# Fitting a minibinder's sheet to the major capsid protein

This site on the major capsid protein poses a problem of mixed chemistry. Its strands and loops present hydrophobic side chains among hydroxyls, charges and exposed backbone, so a binder must cover the greasy patches while finding partners for the polar groups it takes out of water.

Target sequence: MPTTTIFDTANIVRSCPNKAVSAIVDSSYPGVLVDGKKYIKAGTLVAGNGGSIFDDRTKAVVENKTEPEGIVLYDVDLTIDNTVSVLYAGEVYKDKVNGGDVTDTVKKALPLVKFISEK

Starting minibinder, 83 residues: SEEILKELIKKLLEERGLRPAKMYYAEIDGRIAVLVDLEDEGKFAYANIYKEGNKIMILLRTPDGSEYVDNEEIKEAAEKLLQ

Predicted starting complex, target first:
């Protein structure tokens, strides 16, 4: 049987308390393809597809760069897992979220998240 | 039933010293996800259960990390739901 260890390194989080929920990734999410495997990367801005994951915890998430509900905490190989950790409160390094592209709209959508510059 | 599976997952998490508060069942694309909110606010767990060939795979995520679980009761409950 294959043994899979998902490394629990939250590289986007400054060492501080944070809060997250689990959520299912919508099958329509295209992912990042690496060697024929589909991944969702830490720092991806996500929200429930067609509704809030905080209203319906089983609502599947998709990437949402304008009205996110949270930030993916860890890289996940979507070929073996359909579930991600979604941070909704805490301190994160801005450079590691959405490729460093964190707009004022995103900050407004995530009022419990503080975006920190390393410099 | 999904309730039986949730109770078995709850028992598994309690054996690991965790305290589930709310649990949610979903089945998407032939995979089961049991999402778990823990009593410790902002902490979570989940089980992702699926068939790989003739075997039921149980991927459990807790605050301590992820592991594959070999639990016959959970496999039996999940197999009934995945039919």
């Amino acid at each position: 049987m294959p043994t899979t260890t998902i490394f629990d390194t939250a590289n986007i989080v400054r060492s501080c308390p944070n809060k997250a929920v689990s959520a299912i990734v919508d099958s329509s999410y295209p992912g990042v393809l690496v060697d024929g495997k589909k991944y969702i990367k830490a720092g991806t801005l996500v929200a429930g597809n067609g509704g809030s994951i905080f209203d319906d915890r089983t609502k599947a998430v998709v990437e949402n760069k304008t009205e996110p509900e949270g930030i993916v905490l860890y890289d996940v190989d979507l070929t073996i897992d359909n579930t991600v950790s979604v941070l909704y409160a805490g301190e994160v390094y801005k450079d590691k979220v959405n490729g460093g592209d964190v707009t004022d709209t995103v900050k407004k959508a995530l009022p419990l998240v503080k975006f920190i510059s390393e410099k | 039933s999904e309730e039986i599976l949730k109770e078995l997952i709850k028992k598994l998490l309690e054996e690991r010293g965790l305290r589930p508060a709310k649990m949610y069942y979903a089945e998407i694309d032939g995979r089961i996800a049991v999402l778990v909110d823990l009593e410790d606010e902002g902490k979570f767990a989940y089980a992702n259960i699926y068939k790989e060939g003739n075997k039921i795979m149980i991927l459990l995520r807790t605050p301590d990390g992820s592991e594959y679980v070999d639990n016959e009761e959970i496999k039996e409950a999940a197999e009934k739901l995945l039919q």

All structures here are computational predictions, and each outcome is computed from the modelled interface rather than measured. Every step mutates the parent, meaning the best design so far, and its mutations are discarded unless they improve on it.

## The outer strand and its partners across the sheet

Step 1 puts leucine in place of Ser66, which lies on the binder's fifth strand against target Ile6. Predicted binding is stronger, and the variant becomes the parent. Leucine keeps that contact and adds a backbone hydrogen bond to Ile6, while binder Ala45 and Asn48 gain bonds to target Ser22 and Thr83, respectively. A more hydrophobic neighbour for the isoleucine may help seat the sheet.

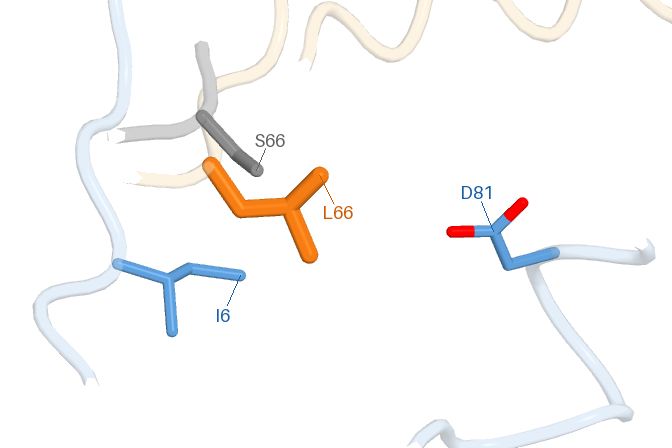
Leucine (orange) in place of Ser66 (gray), with target Ile6 and Asp81 in blue. Throughout, dashed lines are the polar contacts of just the one model drawn; some don't hold up in repeat predictions, and the text doesn't count them.

Step 2 tries phenylalanine in place of Gly42, a loop residue whose backbone bonds to target Ala20, and histidine in place of Leu66, beside target Ile6. Predicted affinity falls. Histidine retains Ile6 and bonds to target Asp8, whereas phenylalanine lies along target Pro17 to Lys19 without the Ala20 bond, a loss that may outweigh the gains.

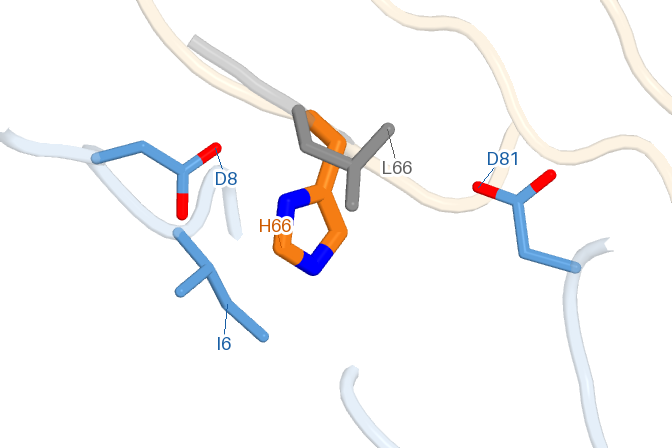
Histidine in place of Leu66, with target Ile6, Asp8 and Asp81.

Step 3 combines histidine in place of Ala26, tryptophan in place of Leu35 and glutamine in place of Tyr68. On the target, the alanine touches Thr58, the leucine Ser22 and Ile24, and the tyrosine Thr4. The set is predicted to be very harmful. No reliable bound arrangement emerges, so crowding by the new rings is only a conjecture.

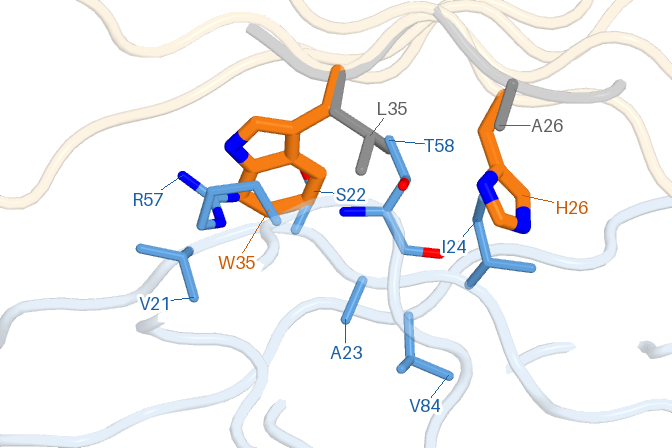
Tryptophan in place of Leu35 and histidine in place of Ala26, overlaid on the parent's pose near target Ser22, Ile24 and Thr58.

Step 4 introduces glutamine in place of Ala45, whose backbone bonds to target Ser22, and tryptophan in place of Leu66, the partner of target Ile6. Predicted binding is far weaker, and the binder cannot be placed with confidence. Either larger side chain could be responsible.

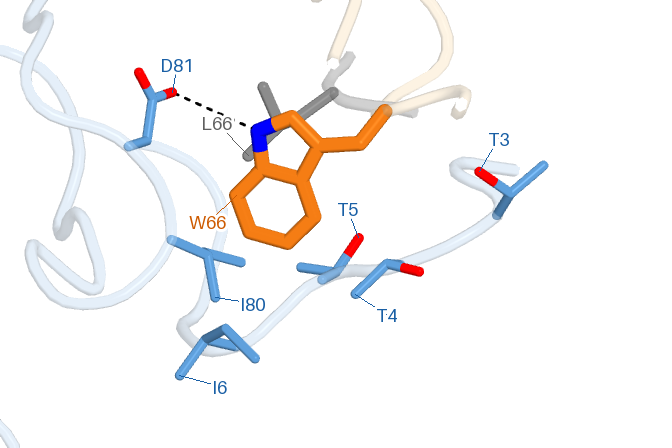
Tryptophan in place of Leu66, with target Thr3 to Ile6, Ile80 and Asp81.

Step 5 has lysine in place of Ala45, next to target Ser22, and phenylalanine in place of Tyr68, which pairs with the backbone of target Thr4. Predicted affinity decreases sharply, leaving the geometry uncertain. Both variants that enlarge Ala45 fare badly, suggesting a need for a small residue, though neither isolates it.

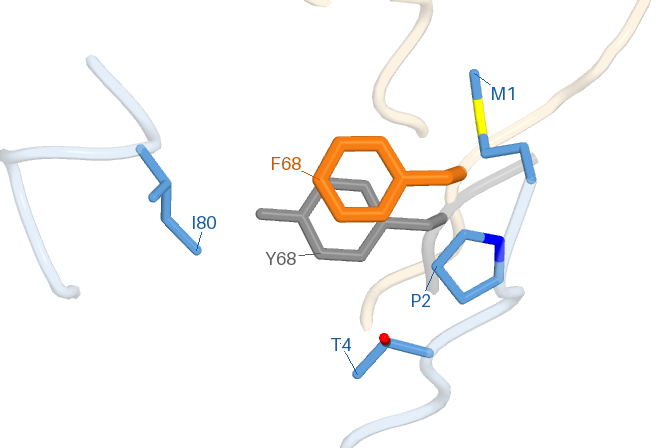
Phenylalanine in place of Tyr68, with target Met1, Pro2, Thr4 and Ile80.

## The central strands and the flanking positions

Step 6 brings glutamine in place of Ala33, which touches target Ile24; proline in place of Leu59, which touches target Ile80 and Asp81; and isoleucine in place of Asp64, a loop residue with no lasting target contact. Together they are predicted to be very harmful, and no dependable complex results. Proline lacks a backbone amide hydrogen and might disrupt the fourth strand, but its share is unknown.

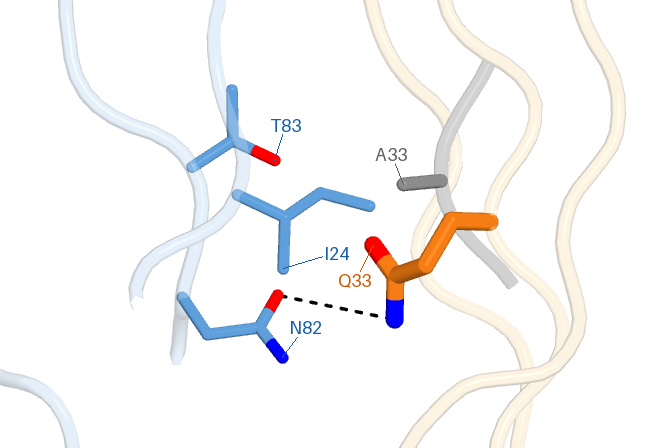
Glutamine in place of Ala33, with target Ile24, Asn82 and Thr83.

Step 7 puts serine in place of Val36, a second-strand residue that only grazes target Ser22. Predicted binding is weaker. Serine makes no consistent target contact, and the bonds from binder Ala45 to target Ser22 and binder Asn48 to target Thr83 disappear. Valine favors strand geometry and probably supports the residues that make them.

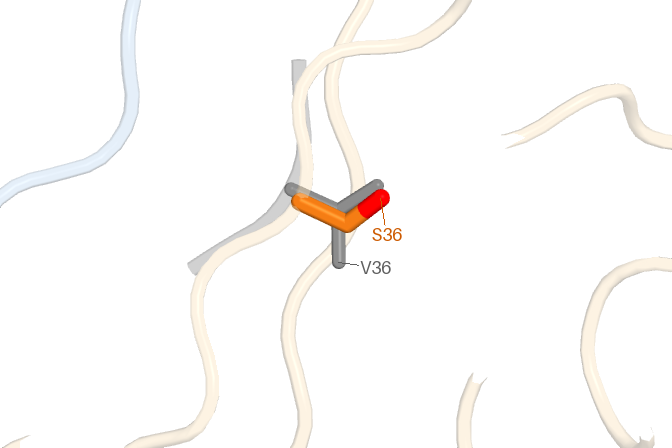
Serine in place of Val36, with no target residue near enough to draw.

Step 8 alters the third strand, with tyrosine in place of Phe44, which rests on target Ala20, Val21 and Ser85, and arginine in place of Tyr50, which rests on target Ile80. Predicted affinity rises greatly, and both mutations are carried forward.

Tyrosine preserves the ring's contacts, also touches target Ser22 and hydrogen-bonds to Ser85. Arginine still lies against Ile80 and now bonds to its backbone, while binder Arg31 shifts its bond from that backbone to target Leu78. Both new residues add a polar partner without giving up packing, a plausible advantage on so mixed a surface.

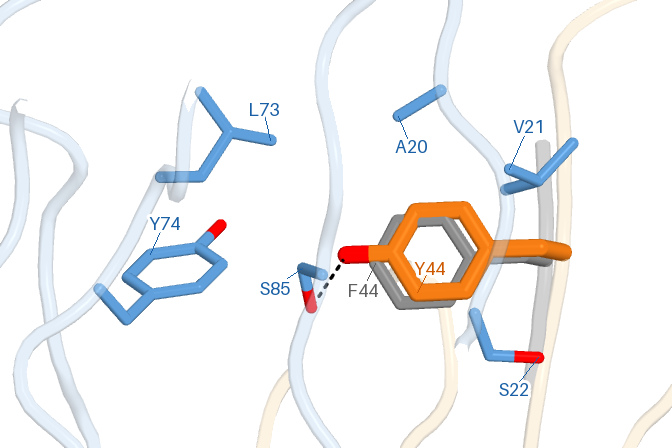
Tyrosine in place of Phe44, with target Ala20, Val21, Ser22 and Ser85.

Step 9 tries glutamate in place of Leu66, which meets target Ile6 through packing and a backbone bond. The mutation is predicted to be harmful. Glutamate loses both interactions and merely brushes target Thr5. Its charge probably sits poorly beside an isoleucine and near target Asp8.

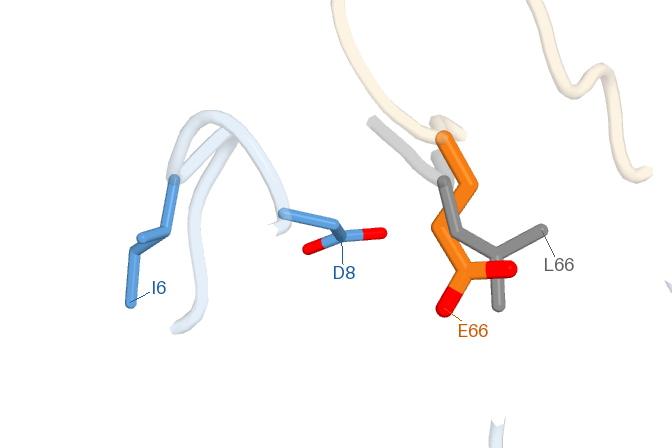
Glutamate in place of Leu66, with target Ile6 and Asp8.

Step 10 puts alanine in place of Leu8, in the binder's first helix and without a regular target contact. The change is predicted to be harmless but brings no gain, so the parent stands. Alanine likewise stays clear of the target.

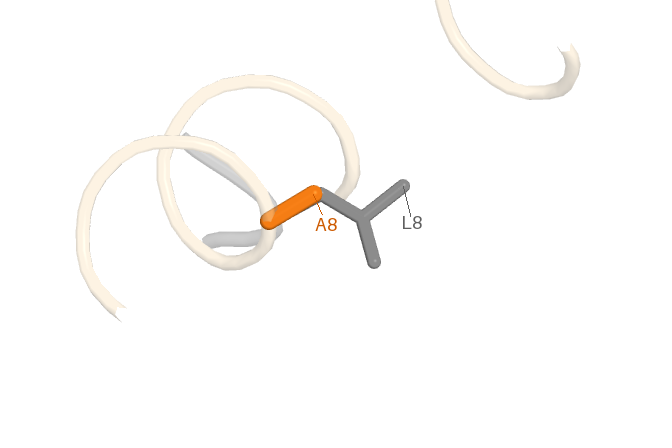
Alanine in place of Leu8, with no target residue near enough to draw.

Step 11 restores tyrosine in place of Arg50, which lies on target Ile80 and bonds to its backbone. Predicted affinity decreases. Tyrosine hardly reaches Ile80, binder Arg31 returns to that residue's backbone, and binder Asn48 loses a bond to target Asp81. This reversal isolates a contribution from arginine, probably through the hydrogen bonds along this target loop.

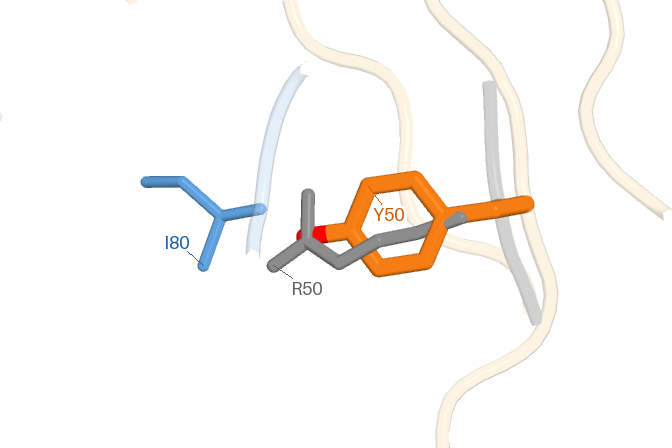
Tyrosine in place of Arg50, with target Ile80.

Step 12 pairs threonine in place of Ala33, against target Ile24, with arginine in place of Gly42, the backbone partner of target Ala20. Predicted binding is much weaker. Threonine adds contacts with target Asn82 and Thr83, while arginine touches target Pro17 and forfeits the Ala20 bond. Both replacements of Gly42 lose this bond, suggesting that it depends on a loop shape that glycine allows.

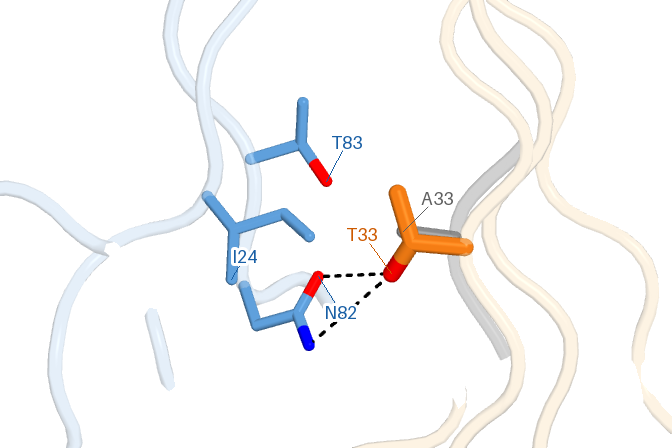
Threonine in place of Ala33, with target Ile24, Asn82 and Thr83.

## The binding face and the helices behind it

Step 13 introduces valine in place of Ile9, histidine in place of Tyr44 and glutamate in place of Asp64. Only the tyrosine steadily engages the target, covering Ala20 to Ser22 and bonding to Ser85. The combination is predicted to be helpful, and all three mutations enter the parent.

Histidine keeps the tyrosine's contacts, and the other two remain off the interface. Target Ile24 gains contact with binder Ala26 and loses it with binder Leu35. The smaller ring may fit more comfortably, but the contacts do not reveal which mutation helps.

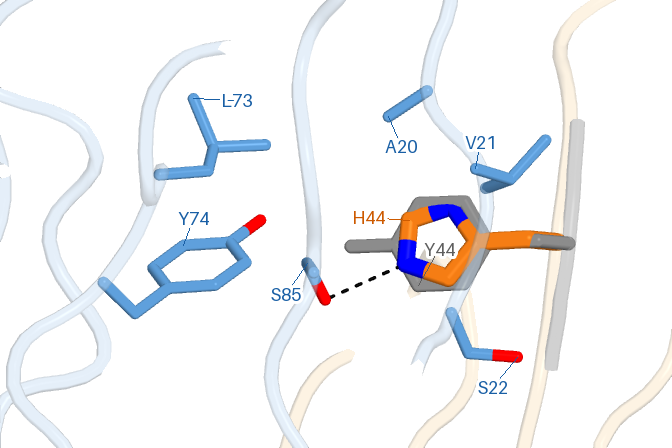
Histidine in place of Tyr44, with target Ala20, Val21, Ser22 and Ser85.

Step 14 puts alanine in place of Leu5, a first-helix residue with no persistent target contact. Predicted affinity falls. Alanine has none either, yet binder Arg31 loses its bonds to the backbone of target Leu78 and Asp81. The effect is presumably indirect, perhaps through looser packing within the binder.

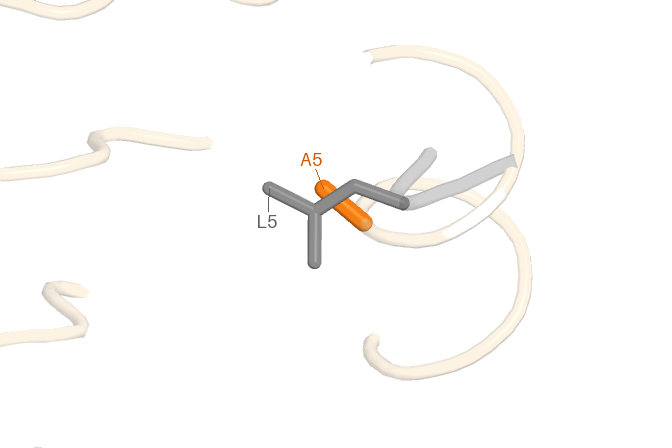
Alanine in place of Leu5, with no target residue near enough to draw.

Step 15 combines asparagine in place of Val36, which skims target Ser22, with tyrosine in place of Arg50, the partner of target Ile80. A large decrease in predicted affinity follows. Tyrosine loses the bond to Ile80, and binder Arg31 releases target Leu78 and Asp81. Asparagine still skims Ser22 but, like serine earlier, may support the strand poorly.

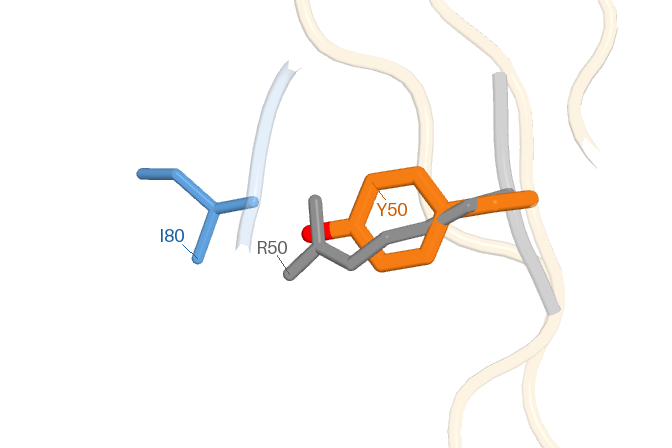
Tyrosine in place of Arg50, beside target Ile80.

Step 16 has aspartate in place of His44, valine in place of Leu66 and glycine in place of Ala78. The histidine covers target Ala20 to Ser22 and Ser85, the leucine now only brushes target Thr5, Ile6 and Asp8, and the alanine sits off the interface in the second helix. Predicted binding is weaker. Aspartate bonds to Ser85 without packing against it, and valine makes a backbone bond to Ile6. Losing the ring or loosening the helix with glycine could explain the decline.

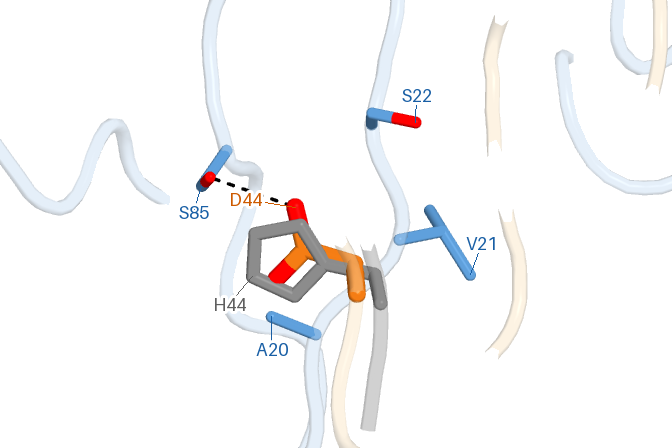
Aspartate in place of His44, with target Ala20, Val21, Ser22 and Ser85.

Step 17 brings tryptophan in place of Asp37, which forms a salt bridge with target Arg57; histidine in place of Tyr46, which bonds to target Asp81 and Thr83; and phenylalanine in place of Asp70, which grazes target Met1. Predicted affinity falls steeply. The bridge and both bonds vanish, although histidine bonds to target Ser22 and phenylalanine covers target Met1 and Pro2. These gains apparently cannot replace the lost polar pairings.

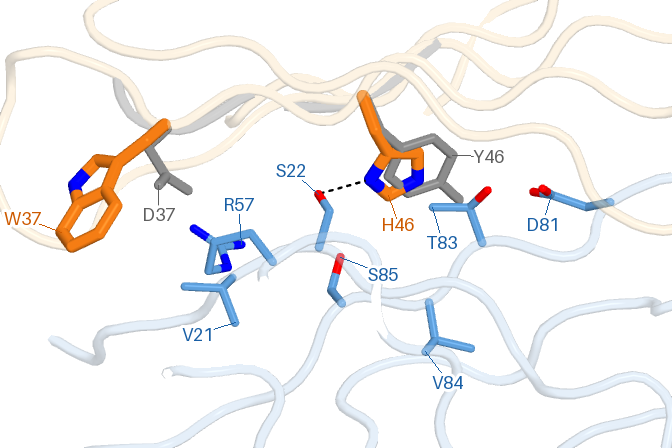
Histidine in place of Tyr46 and tryptophan in place of Asp37, with target Ser22, Arg57, Asp81 and Thr83.

Step 18 tries asparagine in place of Lys43, in light contact with target Ala20, and lysine in place of Leu66, in light contact around target Ile6. The pair is predicted to be harmful. The new lysine forms a salt bridge with target Asp81, but binder Arg31 loses its bond to that residue's backbone and binder Ala33 leaves target Ile24. The bridge may come at the expense of the existing fit.

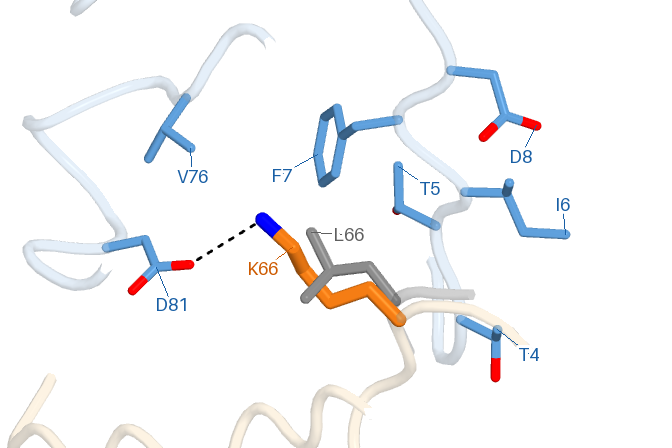
Lysine in place of Leu66, with target Ile6, Asp8 and Asp81.

## The interface as a whole

The best design comes from step 13, with far stronger predicted binding than the start. It carries the new residues Val9, His44, Arg50, Glu64 and Leu66, and its interface is modelled with confidence.

Final sequence: SEEILKELVKKLLEERGLRPAKMYYAEIDGRIAVLVDLEDEGKHAYANIRKEGNKIMILLRTPEGLEYVDNEEIKEAAEKLLQ

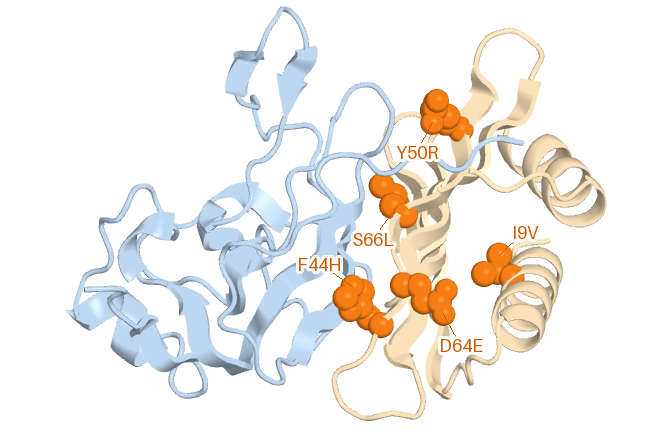
The final complex, with the target pale blue, the binder pale orange and side chains that differ from the start as orange spheres.

The predictions favor a third strand whose side chains both pack and hydrogen-bond: a polar ring at binder position 44 for target Ser85, tyrosine at 46 for target Asp81 and Thr83, and arginine at 50 for target Ile80. Binder Arg31 and Asn48 extend this network, while binder Asp37, Glu41 and Arg61 meet opposite charges on target Arg57, Lys19 and Asp8. Near target Ile6, leucine is preferred at binder position 66 over serine or glutamate.

They also favor keeping binder Val36 and Leu5, which probably support the binding face. On the weaker evidence of combined mutations, they argue against enlarging binder Ala33, Gly42 or Ala45, placing proline in a strand, or trading established polar pairings for added bulk.